# Mutations in an antibody Fv directed at ribosomal protein uS19

Target, bacterial small ribosomal subunit protein uS19: MGRSIKKGPYVQPVLLKRIQEMNKAGAKKIIKTWSRSSTIFPEFVGHTIAVHDGRKHVPVYITEDMVGHRLGEFAPTRTFRGHSGSKTTAPAASGASAASSTPAAGNKG

Starting Fv: VH: QITLKESGPTLVKPTQTLTLTCTFSGFSLSASGSGVSWIRQPPGKALEWLALIFRSDRKENNPSLKSRLTVTKDTSKNQVVLTMTNMDPVDTATYYCARIYTSLYFDYWGQGTLVTVSS VL: DIQMTQSPSSLSTSVGDRVTITCRASQGEIIFVAWYQQKPGKAPKLLIYEAYKLQSGVASRFSGSGSGTDFTFTISSLQPEDVATYFCQQYLYRPLTFGQGTKLEIK

A model of the two together, with the target as the first chain:
């Protein structure tokens, strides 16, 4: 909820409308979006939203604890350094993605 | 260093209930969208996804196994538990737990535990 | 359910050769694919995710491409340690499904 004290949280209206329609119909289609700045609303939970990362759409499965975050947080525009929450990896050696945010710039081959 | 390890019985009789525990270290279910999944592989066959559980306690089971699967977590112990009822010899497989994060591919896997179901 | 069909089912080639394995989804408009390497008696190891992104610590000779329903995995120059079975996995639709595997051997 609420990224802003000035106005309510942003969401692309057509994205929210499509999700509401899918919820009403019980549909399980994948929703493709370019709206990285959209706030994740409770209606999004349980959907897979394919979010554009600057190159291709990446599937993000929406869970309850993502509500209030923005879609772009889970589809970083850089490969792998990406991080959300506080977990980042640079993939370093093997293990980077979970425990660490080690720079991918290392030996990635 | 991220590790996961499956533990539980290696021999189960038909109709019994299997309980497997995944204990992991090097990460915890602290980030939004983090979770653990269970996957099995019958000898010489393809991998089959079983179930998953997220930090949020959201859960999903493979519908082909109907309600035989229950997955739970204990975040304080870094554990996820799979329960599978009414075991049958066709359920003989190596069982793996694996980490997921926001997308449903598995970036780190446990070593697996072979569960044999026979009389 | 989305079936993932790999081709070929087995492949025997020489060290230094280029290896190509394909994976086709039975349907779907947006299919994202991960590729795994599995050596005998070992767990799968993630090599590629989102069809083309290399997992941390994975050698640069491995690559992936594709979109829609057709995906390709490539080893640019086969090394002896690459002998394994390779699996694709789709991760958009439930149930999550894997290809049947491609067994790679060296002549």

The site centred on a target strand running from His57 to Ile62, flanked by acidic Glu64 and Asp65 at one end and a loop bearing Asp53, Arg55 and Lys56 at the other. The heavy chain covered the acidic end, and the light chain the loop and Ile30. Binder residues carry the prefix H: (heavy) or L: (light), target residues carry none, and numbering is sequential along each chain. All structures, and all judgements of whether binding rose, fell or held, came from computation rather than measurement. Each variant was built on and compared with the baseline, the best design up to that point.

## 1. H:Ser103→Met

H:Ser103→Met, in CDR-H3, was predicted to be damaging and was dropped. The serine had hydrogen-bonded to the backbone of Pro59, whereas the variant could not be placed reliably. Methionine is a poor hydrogen-bonding partner and may also have been too long.

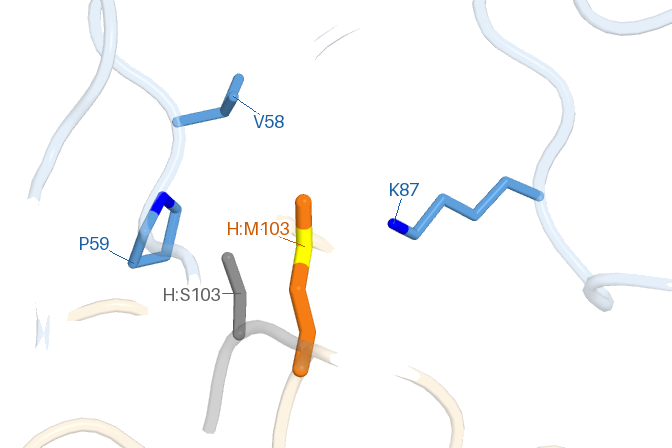
H:Ser103→Met near Val58, Pro59 and Lys87, with the old side chain gray, the new one orange and target residues blue. The close-ups each come from a single predicted structure, whose polar contacts are dashed; the discussion ignores those that don't recur across predictions.

## 2. L:Tyr52→Asp

With L:Tyr52→Asp in CDR-L2, the variant scored above the start and became the baseline. Tyrosine had rested against Arg55 and Lys56, while aspartate formed a salt bridge with Lys56. Matching that positive charge apparently outweighed some CDR-L3 packing lost as the binder shifted.

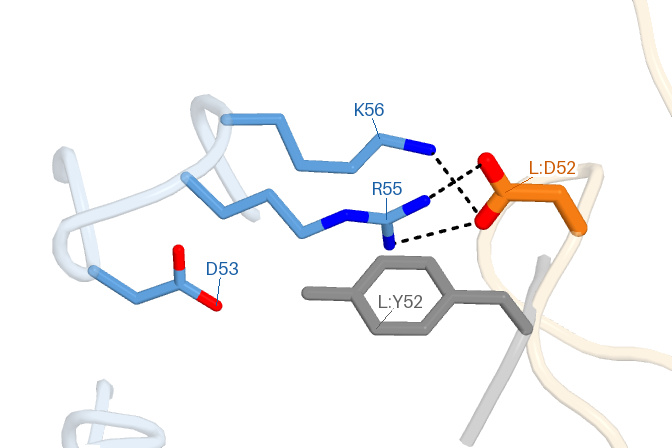
L:Tyr52→Asp with Asp53, Arg55 and Lys56.

## 3. L:Arg94→Pro

L:Arg94→Pro, in CDR-L3, gave a far better predicted binder and was retained. Proline gave up hydrogen bonds to Thr48 and the Gly46 backbone but stayed against Tyr61. In the adjusted pose, L:Leu92 exchanged its packing against Thr48 for a backbone hydrogen bond. Proline restricts backbone motion and may have held the loop in a suitable shape.

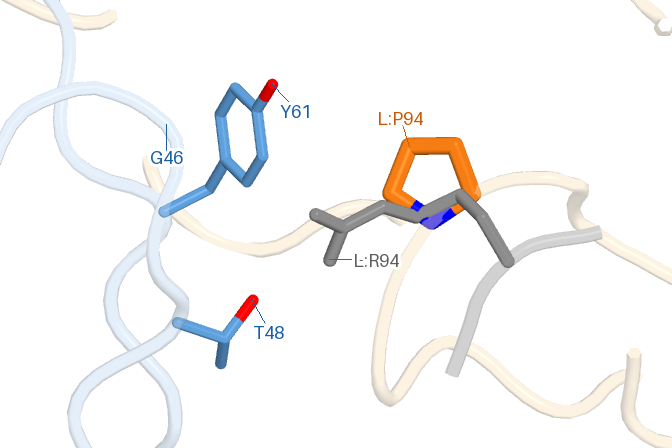
L:Arg94→Pro with Gly46, Thr48 and Tyr61.

## 4. L:Leu54→Ile

L:Leu54→Ile, in CDR-L2, scored about level with the baseline and was not adopted. Neither of these similar side chains made a lasting contact with the target.

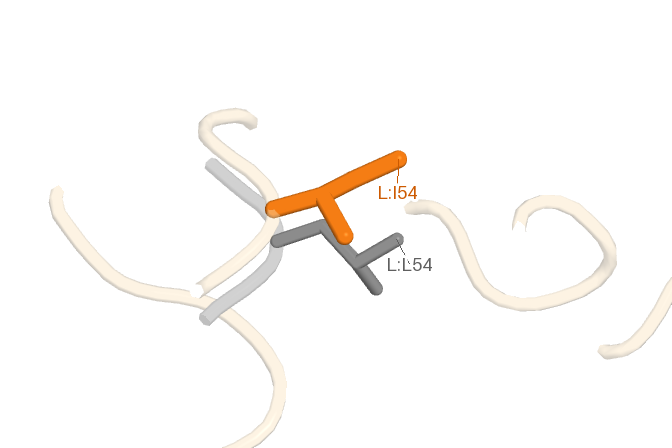
L:Leu54→Ile, with no target residue near enough to draw.

## 5. H:Phe54→Tyr and H:Ser103→Phe

Combining H:Phe54→Tyr in CDR-H2 with H:Ser103→Phe in CDR-H3 was expected to hurt greatly, and both were discarded. H:Phe54 had lain against Tyr61 and Thr63, and H:Ser103 had bonded to the Pro59 backbone, but the variant had no dependable pose. Crowding at position 103 would fit the methionine result, although the two mutations' effects could not be separated.

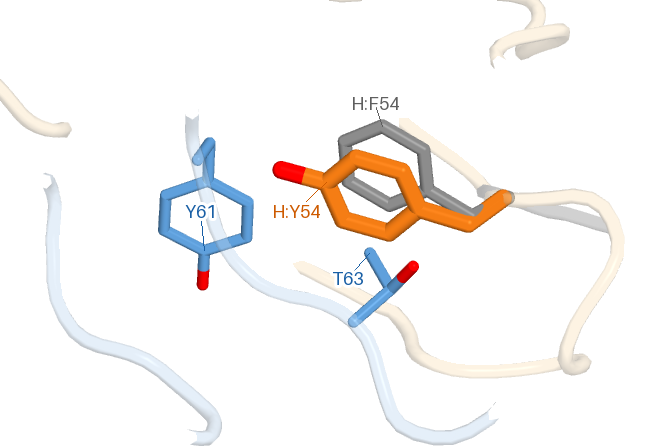
H:Phe54→Tyr, overlaid on the earlier pose, with Tyr61 and Thr63.

## 6. H:Thr102→Gly

H:Thr102→Gly, in CDR-H3, scored far below the baseline and was rejected. Threonine had paired its backbone with that of Tyr61 while contacting Met66 and Phe74, whereas glycine only grazed Tyr61. Removing the side chain probably cost both hydrophobic packing and loop rigidity, which new contacts by L:Phe32 did not offset.

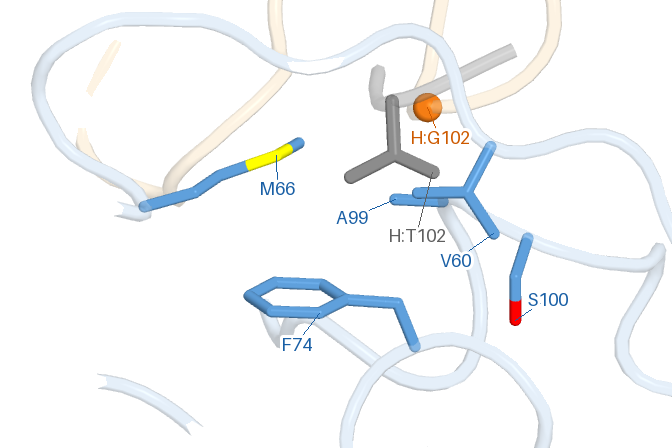
H:Thr102→Gly with Val60, Met66 and Phe74.

## 7. L:Tyr49→Phe and L:Lys53→Trp

Framework L:Tyr49→Phe together with CDR-L2 L:Lys53→Trp was predicted to be tolerated without gain, so the baseline stood. Position 49 lost only marginal contact. Position 53 traded a salt bridge with Asp53 for packing against Arg55, possibly an even exchange.

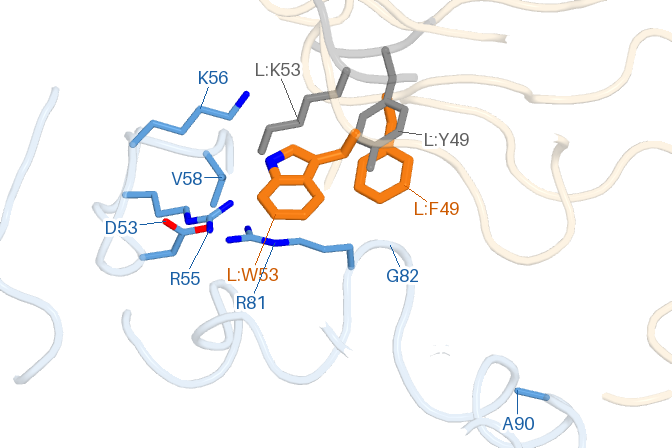
L:Tyr49→Phe and L:Lys53→Trp with Asp53, Arg55, Lys56 and Ala90.

## 8. H:Arg55→Asn

H:Arg55→Asn, in CDR-H2, made a poorer predicted binder and was not kept. A salt bridge with Asp65 became a hydrogen bond, and H:Arg58 and H:Glu60 stopped packing against Tyr61. A short, neutral amide seemingly suited this acidic patch less than a long, positive side chain.

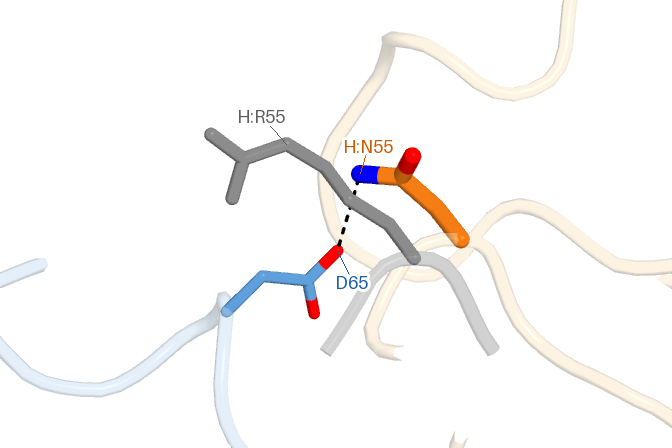
H:Arg55→Asn beside Asp65.

## 9. H:Arg58→Ser and H:Arg99→Leu

The pair H:Arg58→Ser (CDR-H2) and H:Arg99→Leu (CDR-H3) was expected to hurt and was set aside. H:Arg58 had formed a salt bridge with Glu64, hydrogen-bonded to Tyr61 and lain along Thr63, while H:Arg99 had merely brushed Ala98. Neither replacement engaged the target consistently. Position 58 was the likelier cause, though it was not tested alone.

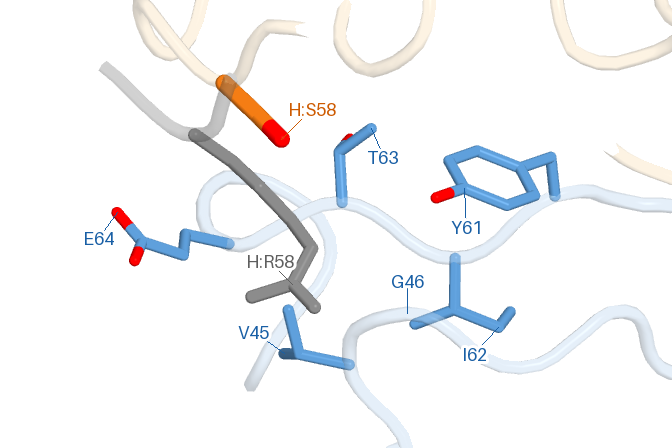
H:Arg58→Ser with Tyr61, Thr63 and Glu64.

## 10. H:Glu60→Ala

H:Glu60→Ala, in CDR-H2, was predicted to be neutral, leaving the baseline unchanged. Alanine lost the glutamate's hydrogen bond and packing with Tyr61, suggesting that these contributed little overall.

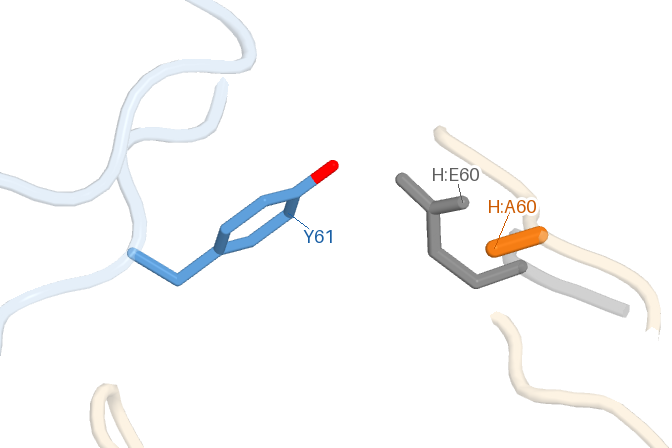
H:Glu60→Ala beside Tyr61.

## 11. H:Glu60→Tyr

H:Glu60→Tyr was predicted to be severely damaging and was discarded. The new ring kept both packing and hydrogen bonding with Tyr61, but H:Arg58 lost its hydrogen bond to Tyr61 and its packing against Tyr61 and Thr63. The bulky ring may have displaced this neighbour.

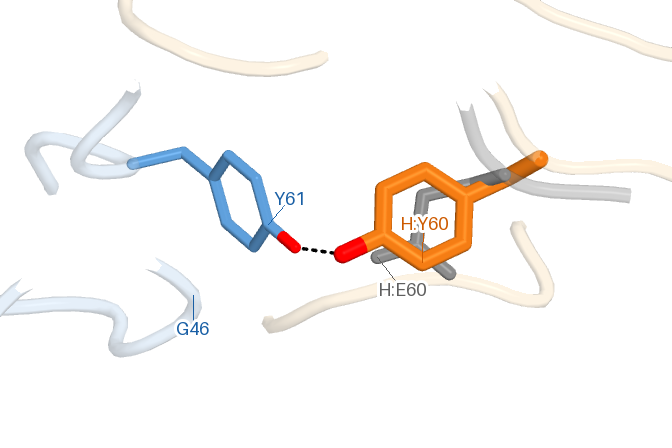
H:Glu60→Tyr with Gly46 and Tyr61.

## 12. H:Glu60→Ile

H:Glu60→Ile scored close to the baseline and was not adopted. Isoleucine touched Tyr61 without hydrogen bonding. H:Arg58 again lost packing against Tyr61 and Thr63 but kept its hydrogen bond, which may explain why isoleucine fared better than tyrosine.

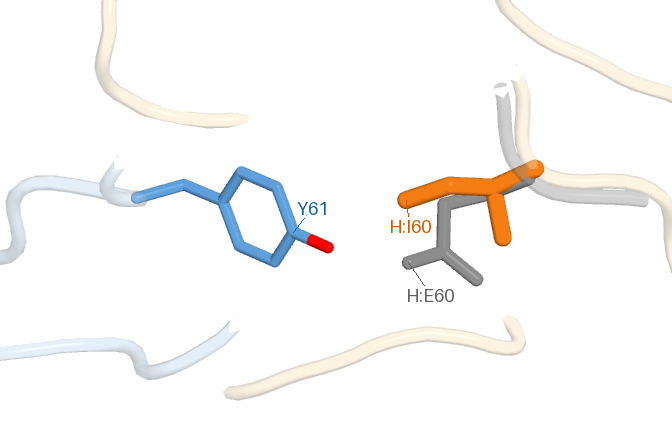
H:Glu60→Ile beside Tyr61.

## 13. H:Ser56→Asp

H:Ser56→Asp, in CDR-H2, scored below the baseline and was dropped. Serine had hydrogen-bonded to Glu64 and rested against Asp65. Aspartate bonded to the backbones of both but brought negative charge close to Asp65. That repulsion probably outweighed the bonds gained here and elsewhere.

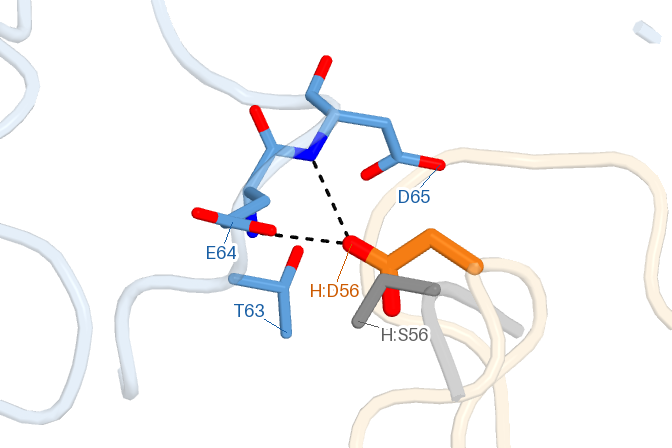
H:Ser56→Asp with Thr63, Glu64 and Asp65.

## 14. H:Ser32→Ile and L:Lys53→Arg

Together, H:Ser32→Ile (CDR-H1) and L:Lys53→Arg (CDR-L2) were expected to help, and both entered the baseline. Isoleucine lost a hydrogen bond to the Asp65 backbone but extended the packing from Asp65 and Phe74 to Met66 and His69. Arginine preserved the Asp53 salt bridge and lay against Lys56 despite their like charges. Fuller hydrophobic contact was a plausible explanation, but neither mutation was isolated.

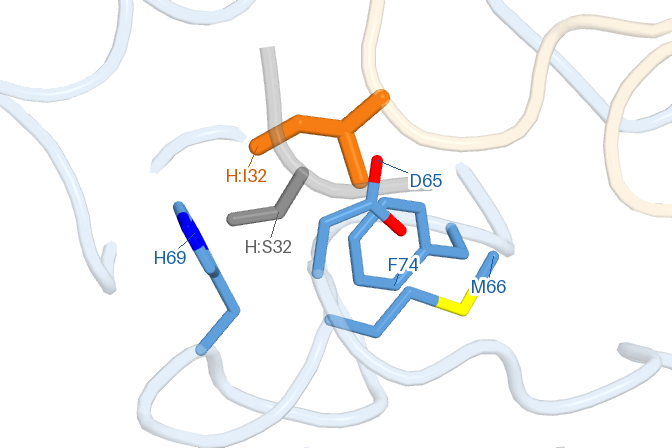
H:Ser32→Ile with Asp65, Met66, His69 and Phe74.

## 15. L:Leu92→Asn

L:Leu92→Asn, in CDR-L3, was predicted to be advantageous and was carried forward. Both residues touched Ile30 and bonded to Thr48 through their own backbone, so direct contacts did not explain the gain. A shift in pose may have contributed, as L:Tyr93 settled against Lys29 and Ile30, although L:Ile30 left target Ile30.

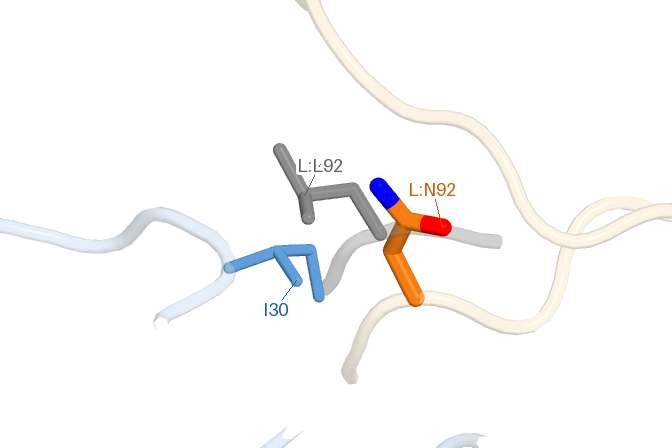
L:Leu92→Asn beside target Ile30.

## 16. L:Gln55→Leu

L:Gln55→Leu, in CDR-L2, was expected to make little difference, and the baseline was kept. Neither residue held a persistent target contact, so the change in polarity presumably had little to act on.

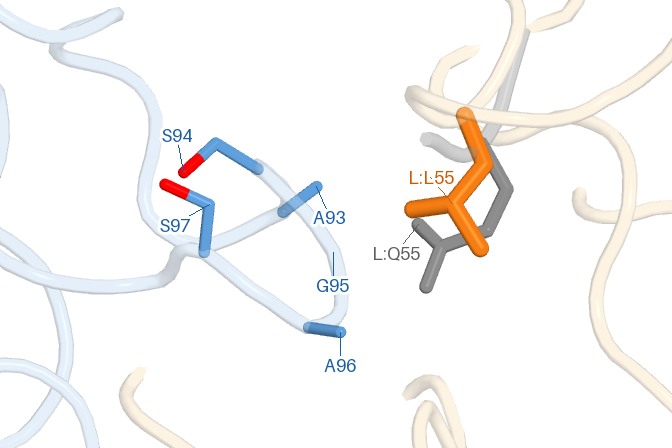
L:Gln55→Leu with target residues Ala93 to Ser97.

## The final design and what the predictions favored

The best design combined H:Ser32→Ile, L:Tyr52→Asp, L:Lys53→Arg, L:Leu92→Asn and L:Arg94→Pro. It was a far better predicted binder than the start, with a confidently modelled interface.

Final Fv: VH: QITLKESGPTLVKPTQTLTLTCTFSGFSLSAIGSGVSWIRQPPGKALEWLALIFRSDRKENNPSLKSRLTVTKDTSKNQVVLTMTNMDPVDTATYYCARIYTSLYFDYWGQGTLVTVSS VL: DIQMTQSPSSLSTSVGDRVTITCRASQGEIIFVAWYQQKPGKAPKLLIYEADRLQSGVASRFSGSGSGTDFTFTISSLQPEDVATYFCQQYNYPPLTFGQGTKLEIK

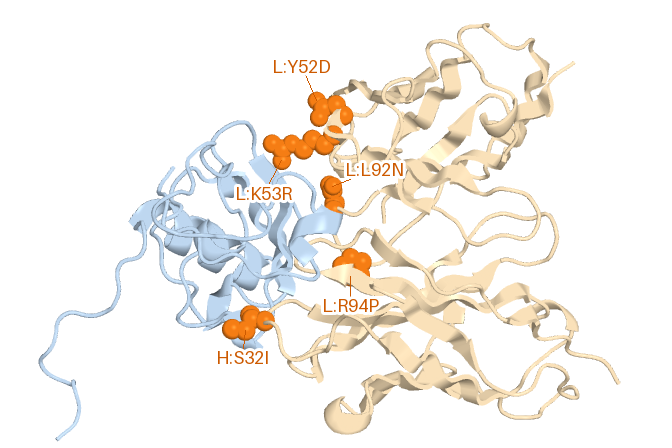
The final complex, with the target pale blue, the binder pale orange and side chains that differ from the start as orange spheres.

Along the central strand, the predictions favored threonine at H:102, pairing with the Tyr61 backbone, and a small polar serine at H:103, bonding to Pro59. Aromatic H:Phe54, L:Phe32 and L:Tyr91 covered the same strand. At either end they favored complementary charge: arginines at H:55 and probably H:58 facing Asp65 and Glu64, and aspartate at L:52 facing Lys56. In CDR-L3 they preferred proline at L:94 and asparagine at L:92. Hydrophobic isoleucine at H:32, near Met66 and Phe74, was favored jointly with arginine at L:53, opposite Asp53.

The predictions argued against glycine at H:102, bulk at H:103, negative charge at H:56 and tyrosine at H:60, where smaller nonpolar residues were tolerated. Mutations at L:54 and L:55, which lacked steady target contact, brought no predicted benefit.